The starting design was a 73-residue minibinder directed against a CBS domain-containing protein from Amycolatopsis.

Target sequence: MRAREIMTIPTFALTPSATLEEAAEMMTGHGFTTMPVIDGDGRLLGLLSEADILRAPVPAGDPDTGVMLGGGPRTAGSVMREHGLAVPGDLDVREVASLMTDADVRSAPVVDGGHVVGMVTFQDVLRALTGSRRS

Starting sequence: ENIARIVKIVKFGEYEIRIIEMPKKFKGKIVYNVEYIKGNVLIVDMIFSRRKLSVSELVEKAKEFLRENEGVN

All structures and binding outcomes described here were predicted computationally, and none was measured.

The binder's fourth strand lay alongside a target strand, with binder Asn40, Leu42 and Val44 forming backbone hydrogen bonds to target Thr15, Ala13 and Thr11, respectively. On neighboring strands, binder Arg18, Asn33 and Glu35 bonded to the target backbone, while a loop carrying Phe26 and Lys27 met a target helix. Each variant was compared with its parent sequence, the best design up to that point.

## Variant 1: Ile6Tyr and Asn40Leu

Binder Ile6, in the first strand, only grazed target Asp41, whereas the loop residue Asn40 hydrogen-bonded to target Thr15 and Glu22. The Ile6Tyr/Asn40Leu variant was expected to bind more weakly than the parent sequence and was dropped. It could not be placed reliably on the target. Leucine cannot form side-chain hydrogen bonds, which may explain the loss, although the bulky tyrosine could also have contributed.

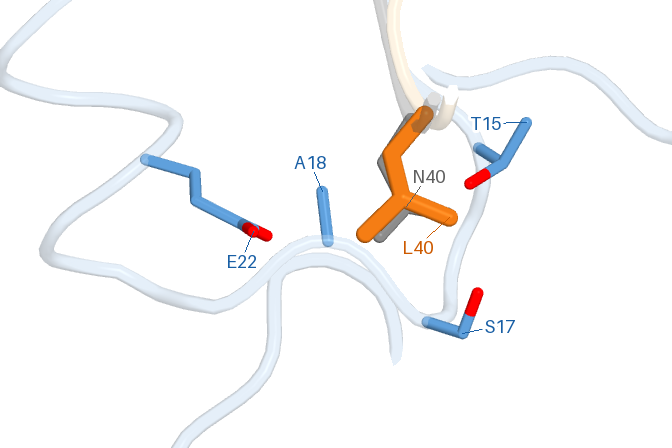
Asn40Leu, with the old side chain in gray, the new one in orange, and target Thr15, Ser17, Ala18 and Glu22 in blue. Here and below, any dashes link polar atoms that lie close in one sampled model; the text goes by what most predictions agree on, which may be fewer bonds.

## Variant 2: Ile43Asn and Asp45Arg

In the binder's fourth strand, Ile43 rested against target Pro10 and Phe12, and Asp45 against the same proline. Modeled together, Ile43Asn and Asp45Arg appeared to impair binding, and neither was kept. No well-defined binding arrangement emerged. A polar amide and a long cationic side chain may have suited these nonpolar rings poorly, but their effects were not separated.

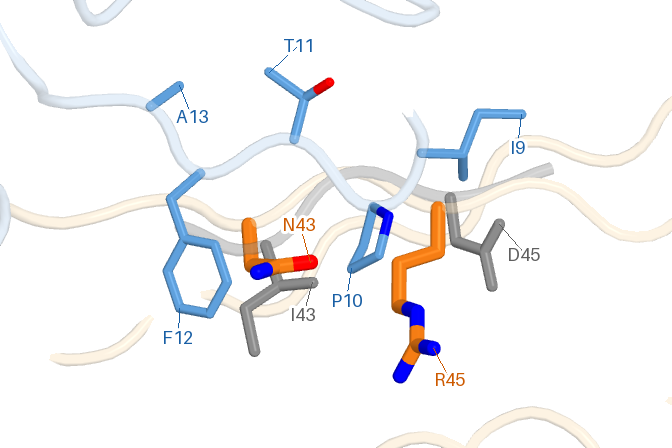
Ile43Asn and Asp45Arg beside target residues Ile9 through Ala13.

## Variant 3: Val41Ala

Binder Val41, at the start of the fourth strand, contacted Met26 in a target helix. Once the binder acquired Val41Ala, the complex was predicted to be less stable, so valine was retained. The binder's position on the target became uncertain. Alanine was probably too short to maintain the hydrophobic contact with the methionine.

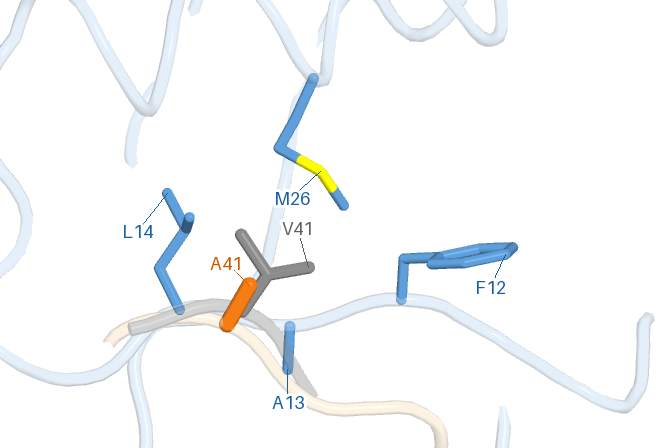
Val41Ala with target Phe12, Ala13, Leu14 and Met26.

## Variant 4: Met46Gln

Farther along that strand, binder Met46 lay against target Met7 and Val117. With Met46Gln, predicted binding came out far stronger, and the variant became the parent sequence. The glutamine made only glancing contact with target Met7, Ile9 and Val117, so the contacts did not explain the large gain. One possibility is that a neutral, polar side chain better tolerated partial exposure to solvent here.

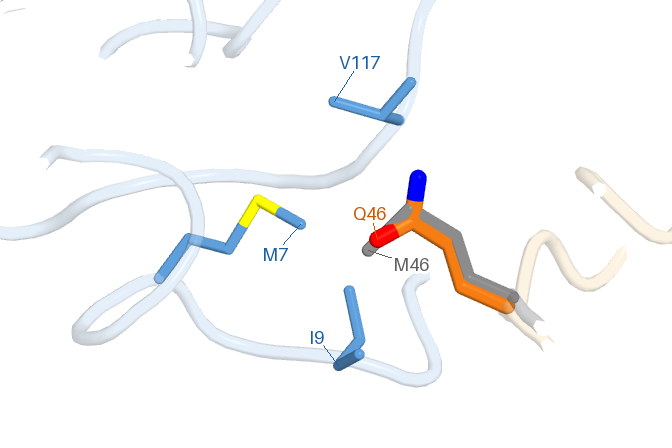
Met46Gln with target Met7, Ile9 and Val117.

## Variant 5: Ile3Tyr and Val41Ile

Binder Ile3, in the N-terminal loop, had no consistent contact with the target, while Val41 touched target Met26. The Ile3Tyr/Val41Ile variant was expected to bind more tightly than the parent sequence, and both substitutions were carried forward. Binder Tyr3 likewise found no steady partner, and Ile41 kept the methionine contact. Fuller packing by isoleucine would agree with the earlier alanine result, although a contribution from tyrosine could not be excluded.

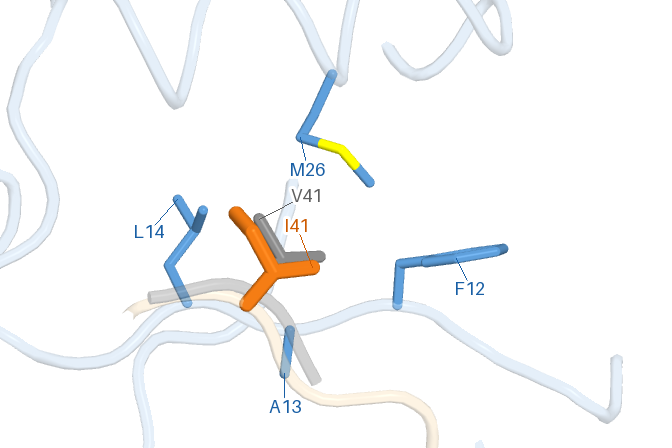
Val41Ile with target Phe12, Ala13, Leu14 and Met26.

## Variant 6: Met22Glu and Gln46Glu

The binder loop residue Met22 leaned on target Asp112, and binder Gln46 now sat against target Ile9 and Val117. In the model, Met22Glu with Gln46Glu appeared to weaken binding, and the parent sequence stood.

Binder Glu46 formed a salt bridge with target Arg4 and still touched Ile9, but binder Glu22 made no lasting contact. The hydrogen bond from binder Asn33 to target Val116 also disappeared. Repulsion from target Asp112, or the cost of partly burying a charge at position 46, may have outweighed the new salt bridge.

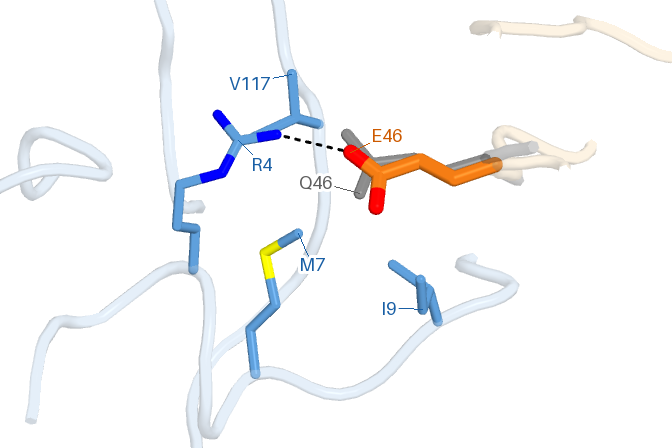
Gln46Glu with target Arg4, Met7, Ile9 and Val117.

## Variant 7: Ile20Phe and Leu42Ile

Binder Ile20, in the second strand, scarcely reached target His115, while Leu42 sat among target Ala13, Leu14, Thr15 and Ile38. With the binder carrying Ile20Phe and Leu42Ile, the complex was computed to be more stable, and both substitutions were adopted.

Binder Phe20 pressed against target Asp41 and His115, and Ile42 preserved the backbone pairing and the packing, except with target Leu14. Elsewhere, binder Tyr3 met target Gly114, while binder Ala4 and Pro23 engaged target Gly113. The aromatic ring plausibly filled space that isoleucine had left open, although neither substitution was tested alone.

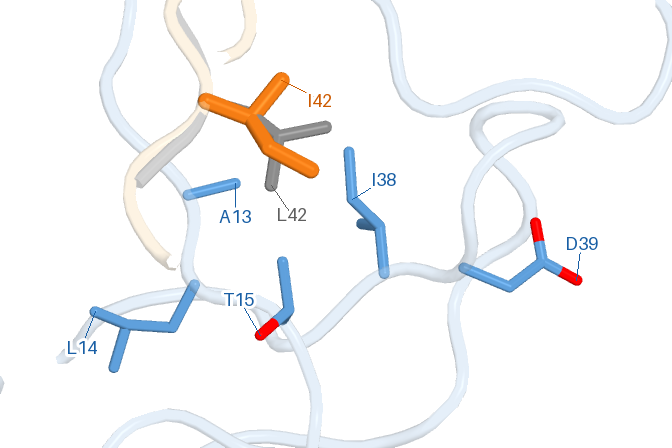
Leu42Ile with target Ala13, Leu14, Thr15, Ile38 and Asp39.

## Variant 8: Ile42Leu and Val44Ser

Binder Ile42 and Val44 paired with the backbone of target Ala13 and Thr11, and the valine also contacted target Val117. With Ile42Leu and Val44Ser, modeled binding came out far weaker than for the parent sequence, which was retained.

The strand pairing survived, and binder Ser44 bonded to the backbone of target Val116. However, binder Asn33 lost its own bond to that residue, Phe20 left target Asp41, and binder Glu35 switched from target Gly42 to His115. Because leucine had been tolerated in earlier designs, lost hydrophobic packing at position 44 seemed the likelier main cause, though it was not isolated.

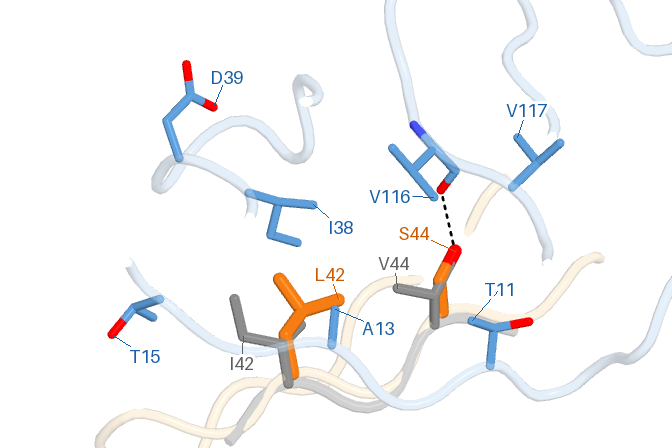
Ile42Leu and Val44Ser with target Thr11, Ala13, Ile38, Val116 and Val117.

## Variant 9: Lys25Ile

Binder Lys25 occupied a loop and made no persistent contact with the target. The Lys25Ile variant was expected to bind about as tightly as the parent sequence and was not adopted. Isoleucine also stayed clear of the target, suggesting that the charge here mattered little.

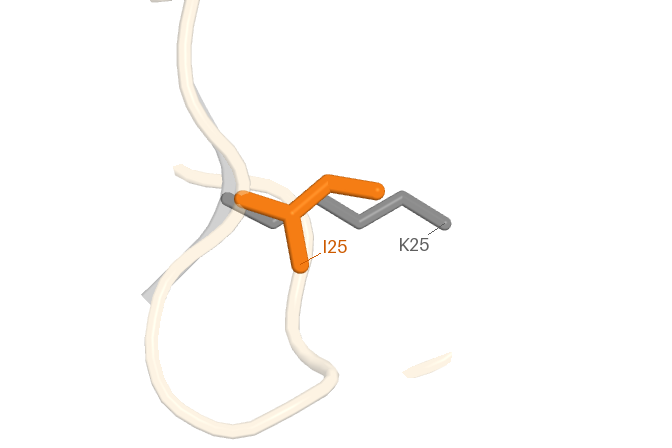
Lys25Ile, with no target residue close enough to be drawn.

## Variant 10: Phe26Tyr and Lys27Arg

In the same loop, binder Phe26 lay on target Arg4 and Glu5, and binder Lys27 brushed that glutamate. When modeled, Phe26Tyr and Lys27Arg appeared to leave binding essentially unaffected, and neither was kept. The tyrosine preserved the packing and added a hydrogen bond to target Glu5, with which the arginine formed a salt bridge. Competition from water may have left these polar contacts with little net value.

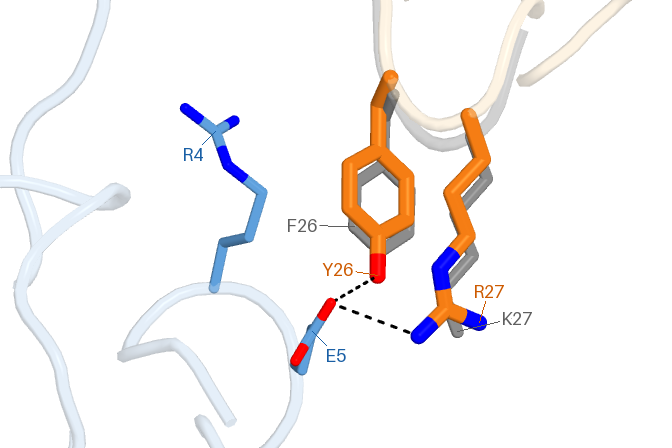
Phe26Tyr and Lys27Arg with target Arg4 and Glu5.

## Variant 11: Ile6Leu

Binder Ile6, in the first strand, had no regular partner on the target at this stage. After Ile6Leu, the complex was predicted to be about as stable as before, and the parent sequence was unchanged. Leucine made no steady contact either, consistent with a conservative exchange outside the interface.

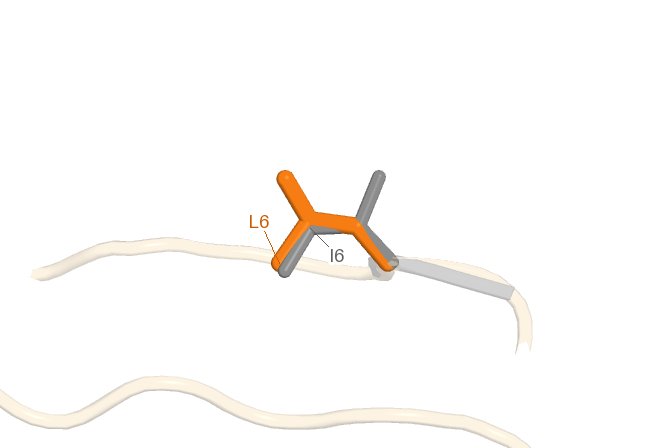
Ile6Leu, with no target residue near enough to show.

## Variant 12: Ile43Met and Phe65Ile

Binder Ile43 touched target Phe12, while Phe65, in the binder's helix, rested on target Pro10. With Ile43Met and Phe65Ile, computed binding came out weaker than for the parent sequence, and both were discarded. The methionine reached target Pro10 as well as Phe12, but binder Ile65 no longer engaged the target. Losing an aromatic ring against proline may have been costly, as may the greater flexibility of methionine.

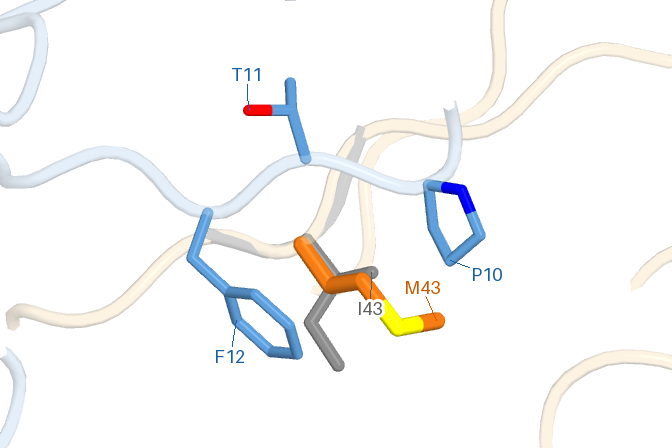
Ile43Met with target Pro10, Thr11 and Phe12.

## Variant 13: Lys25Met

Lys25Met replaced the binder loop lysine that lay off the interface. This variant was expected to bind about as tightly as the parent sequence, so lysine remained. Like isoleucine, methionine found no stable contact, again suggesting that this side chain contributed little to binding.

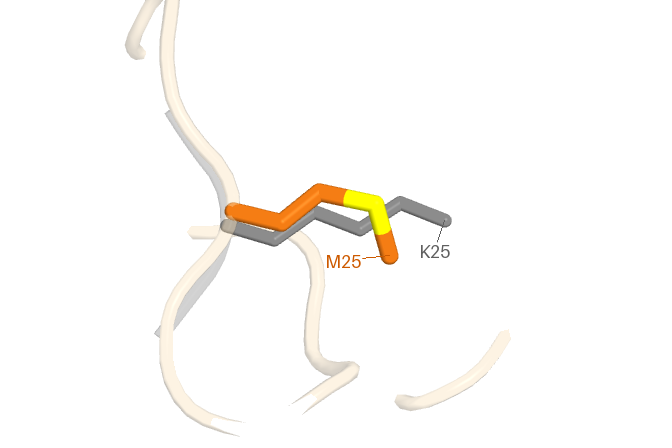
Lys25Met, with no target residue within drawing range.

## Variant 14: Asn40Ser and Val44Ile

Binder Asn40 hydrogen-bonded to target Thr15 and Glu22, and binder Val44 lay against target Thr11 and Val117. Modeled as a pair, Asn40Ser and Val44Ile appeared to leave binding much the same and were not carried forward.

Serine kept the backbone bond to target Thr15 and the bond to Glu22, but gave up the additional Thr15 bond and the contact with target Ser17. Isoleucine extended its packing to target Ile38 and Val116. Both substitutions may have been neutral, or a loss at one site may have offset a gain at the other.

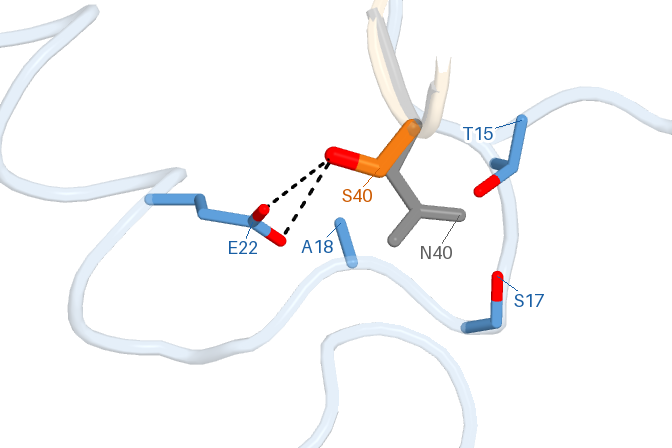
Asn40Ser with target Thr15, Ser17, Ala18 and Glu22.

## Variant 15: Asp45Val

Binder Asp45, in the fourth strand, contacted target Pro10. Once the binder acquired Asp45Val, the predicted complex was less stable, and aspartate was retained.

Valine touched target Ile9 and Pro10, and binder Met22, Phe26 and Ile43 gained contacts. Meanwhile, binder Tyr3, Ala4 and Pro23 lost theirs with target Gly113 and Gly114. These mixed changes gave no clear explanation, but the extra nonpolar contact evidently did not compensate for removing the aspartate.

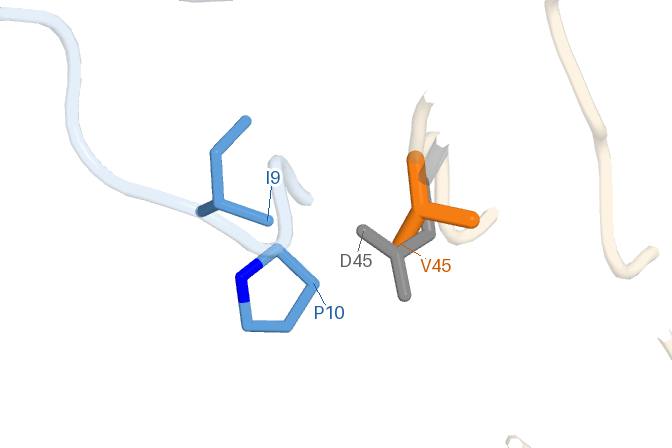
Asp45Val with target Ile9 and Pro10.

## Variant 16: Glu35Leu

Binder Glu35, in the third strand, hydrogen-bonded to the backbone of target Gly42. With Glu35Leu, predicted binding came out stronger than for the parent sequence, and the substitution was kept.

Leucine settled against target Asp41 and Gly42, and binder Gln46 regained contact with target Val117. The gain came despite the loss of a salt bridge between binder Arg18 and target Asp41, and of the links from binder Tyr3 and Ala4 to target Gly114 and Gly113, respectively. Replacing a negative charge beside this acidic target loop with a nonpolar surface was probably worth more than the hydrogen bond.

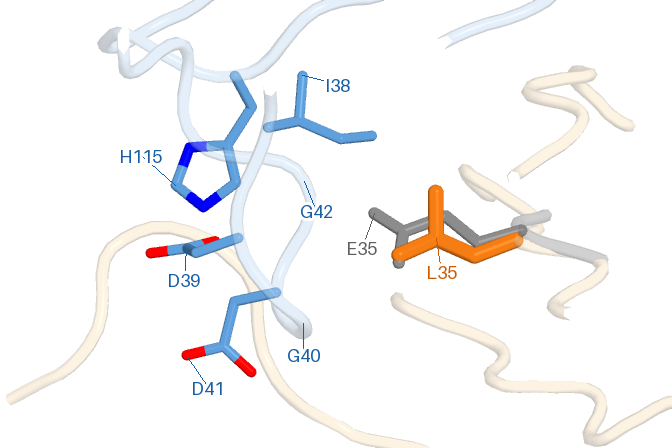
Glu35Leu with target residues Ile38 through Gly42 and His115.

## Best design and target preferences

Variant 16 was the best design overall, combining Ile3Tyr, Ile20Phe, Glu35Leu, Val41Ile, Leu42Ile and Met46Gln. It was predicted to bind far better than the starting design, and its interface was modeled with confidence.

Final sequence: ENYARIVKIVKFGEYEIRIFEMPKKFKGKIVYNVLYIKGNIIIVDQIFSRRKLSVSELVEKAKEFLRENEGVN

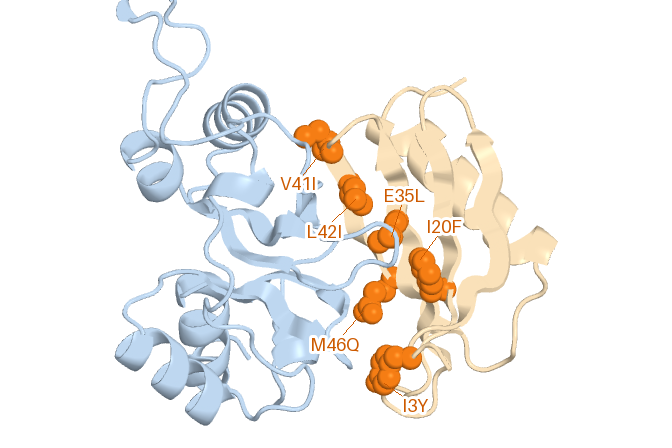
The final complex, with the target in pale blue, the binder in pale orange and side chains that differ from the starting design as orange spheres.

The predictions favored a binder that paired its backbone with target Thr11, Ala13 and Thr15 and carried branched hydrophobic side chains at positions 41 to 44. In the best design, isoleucines at 41, 42 and 43 met target Met26, Ile38 and Phe12, respectively. Flanking this stretch, the preferred binder residues were a hydrogen-bonding asparagine or serine at 40, aspartate at 45 and, most clearly, glutamine at 46. The models also favored leucine at 35 beside the target's acidic loop and, on evidence from paired substitutions, phenylalanines at 20 and 65 against target Asp41 and Pro10.

The predictions disfavored alanine at binder position 41 and valine at 45. Variants with leucine at 40, polar residues at 43 or 44, or glutamates at 22 and 46 also fared worse, although each carried two substitutions. Changes at 25 and conservative exchanges at 6, 26 and 27 made little difference, and an added hydrogen bond or salt bridge did not by itself signal better predicted binding.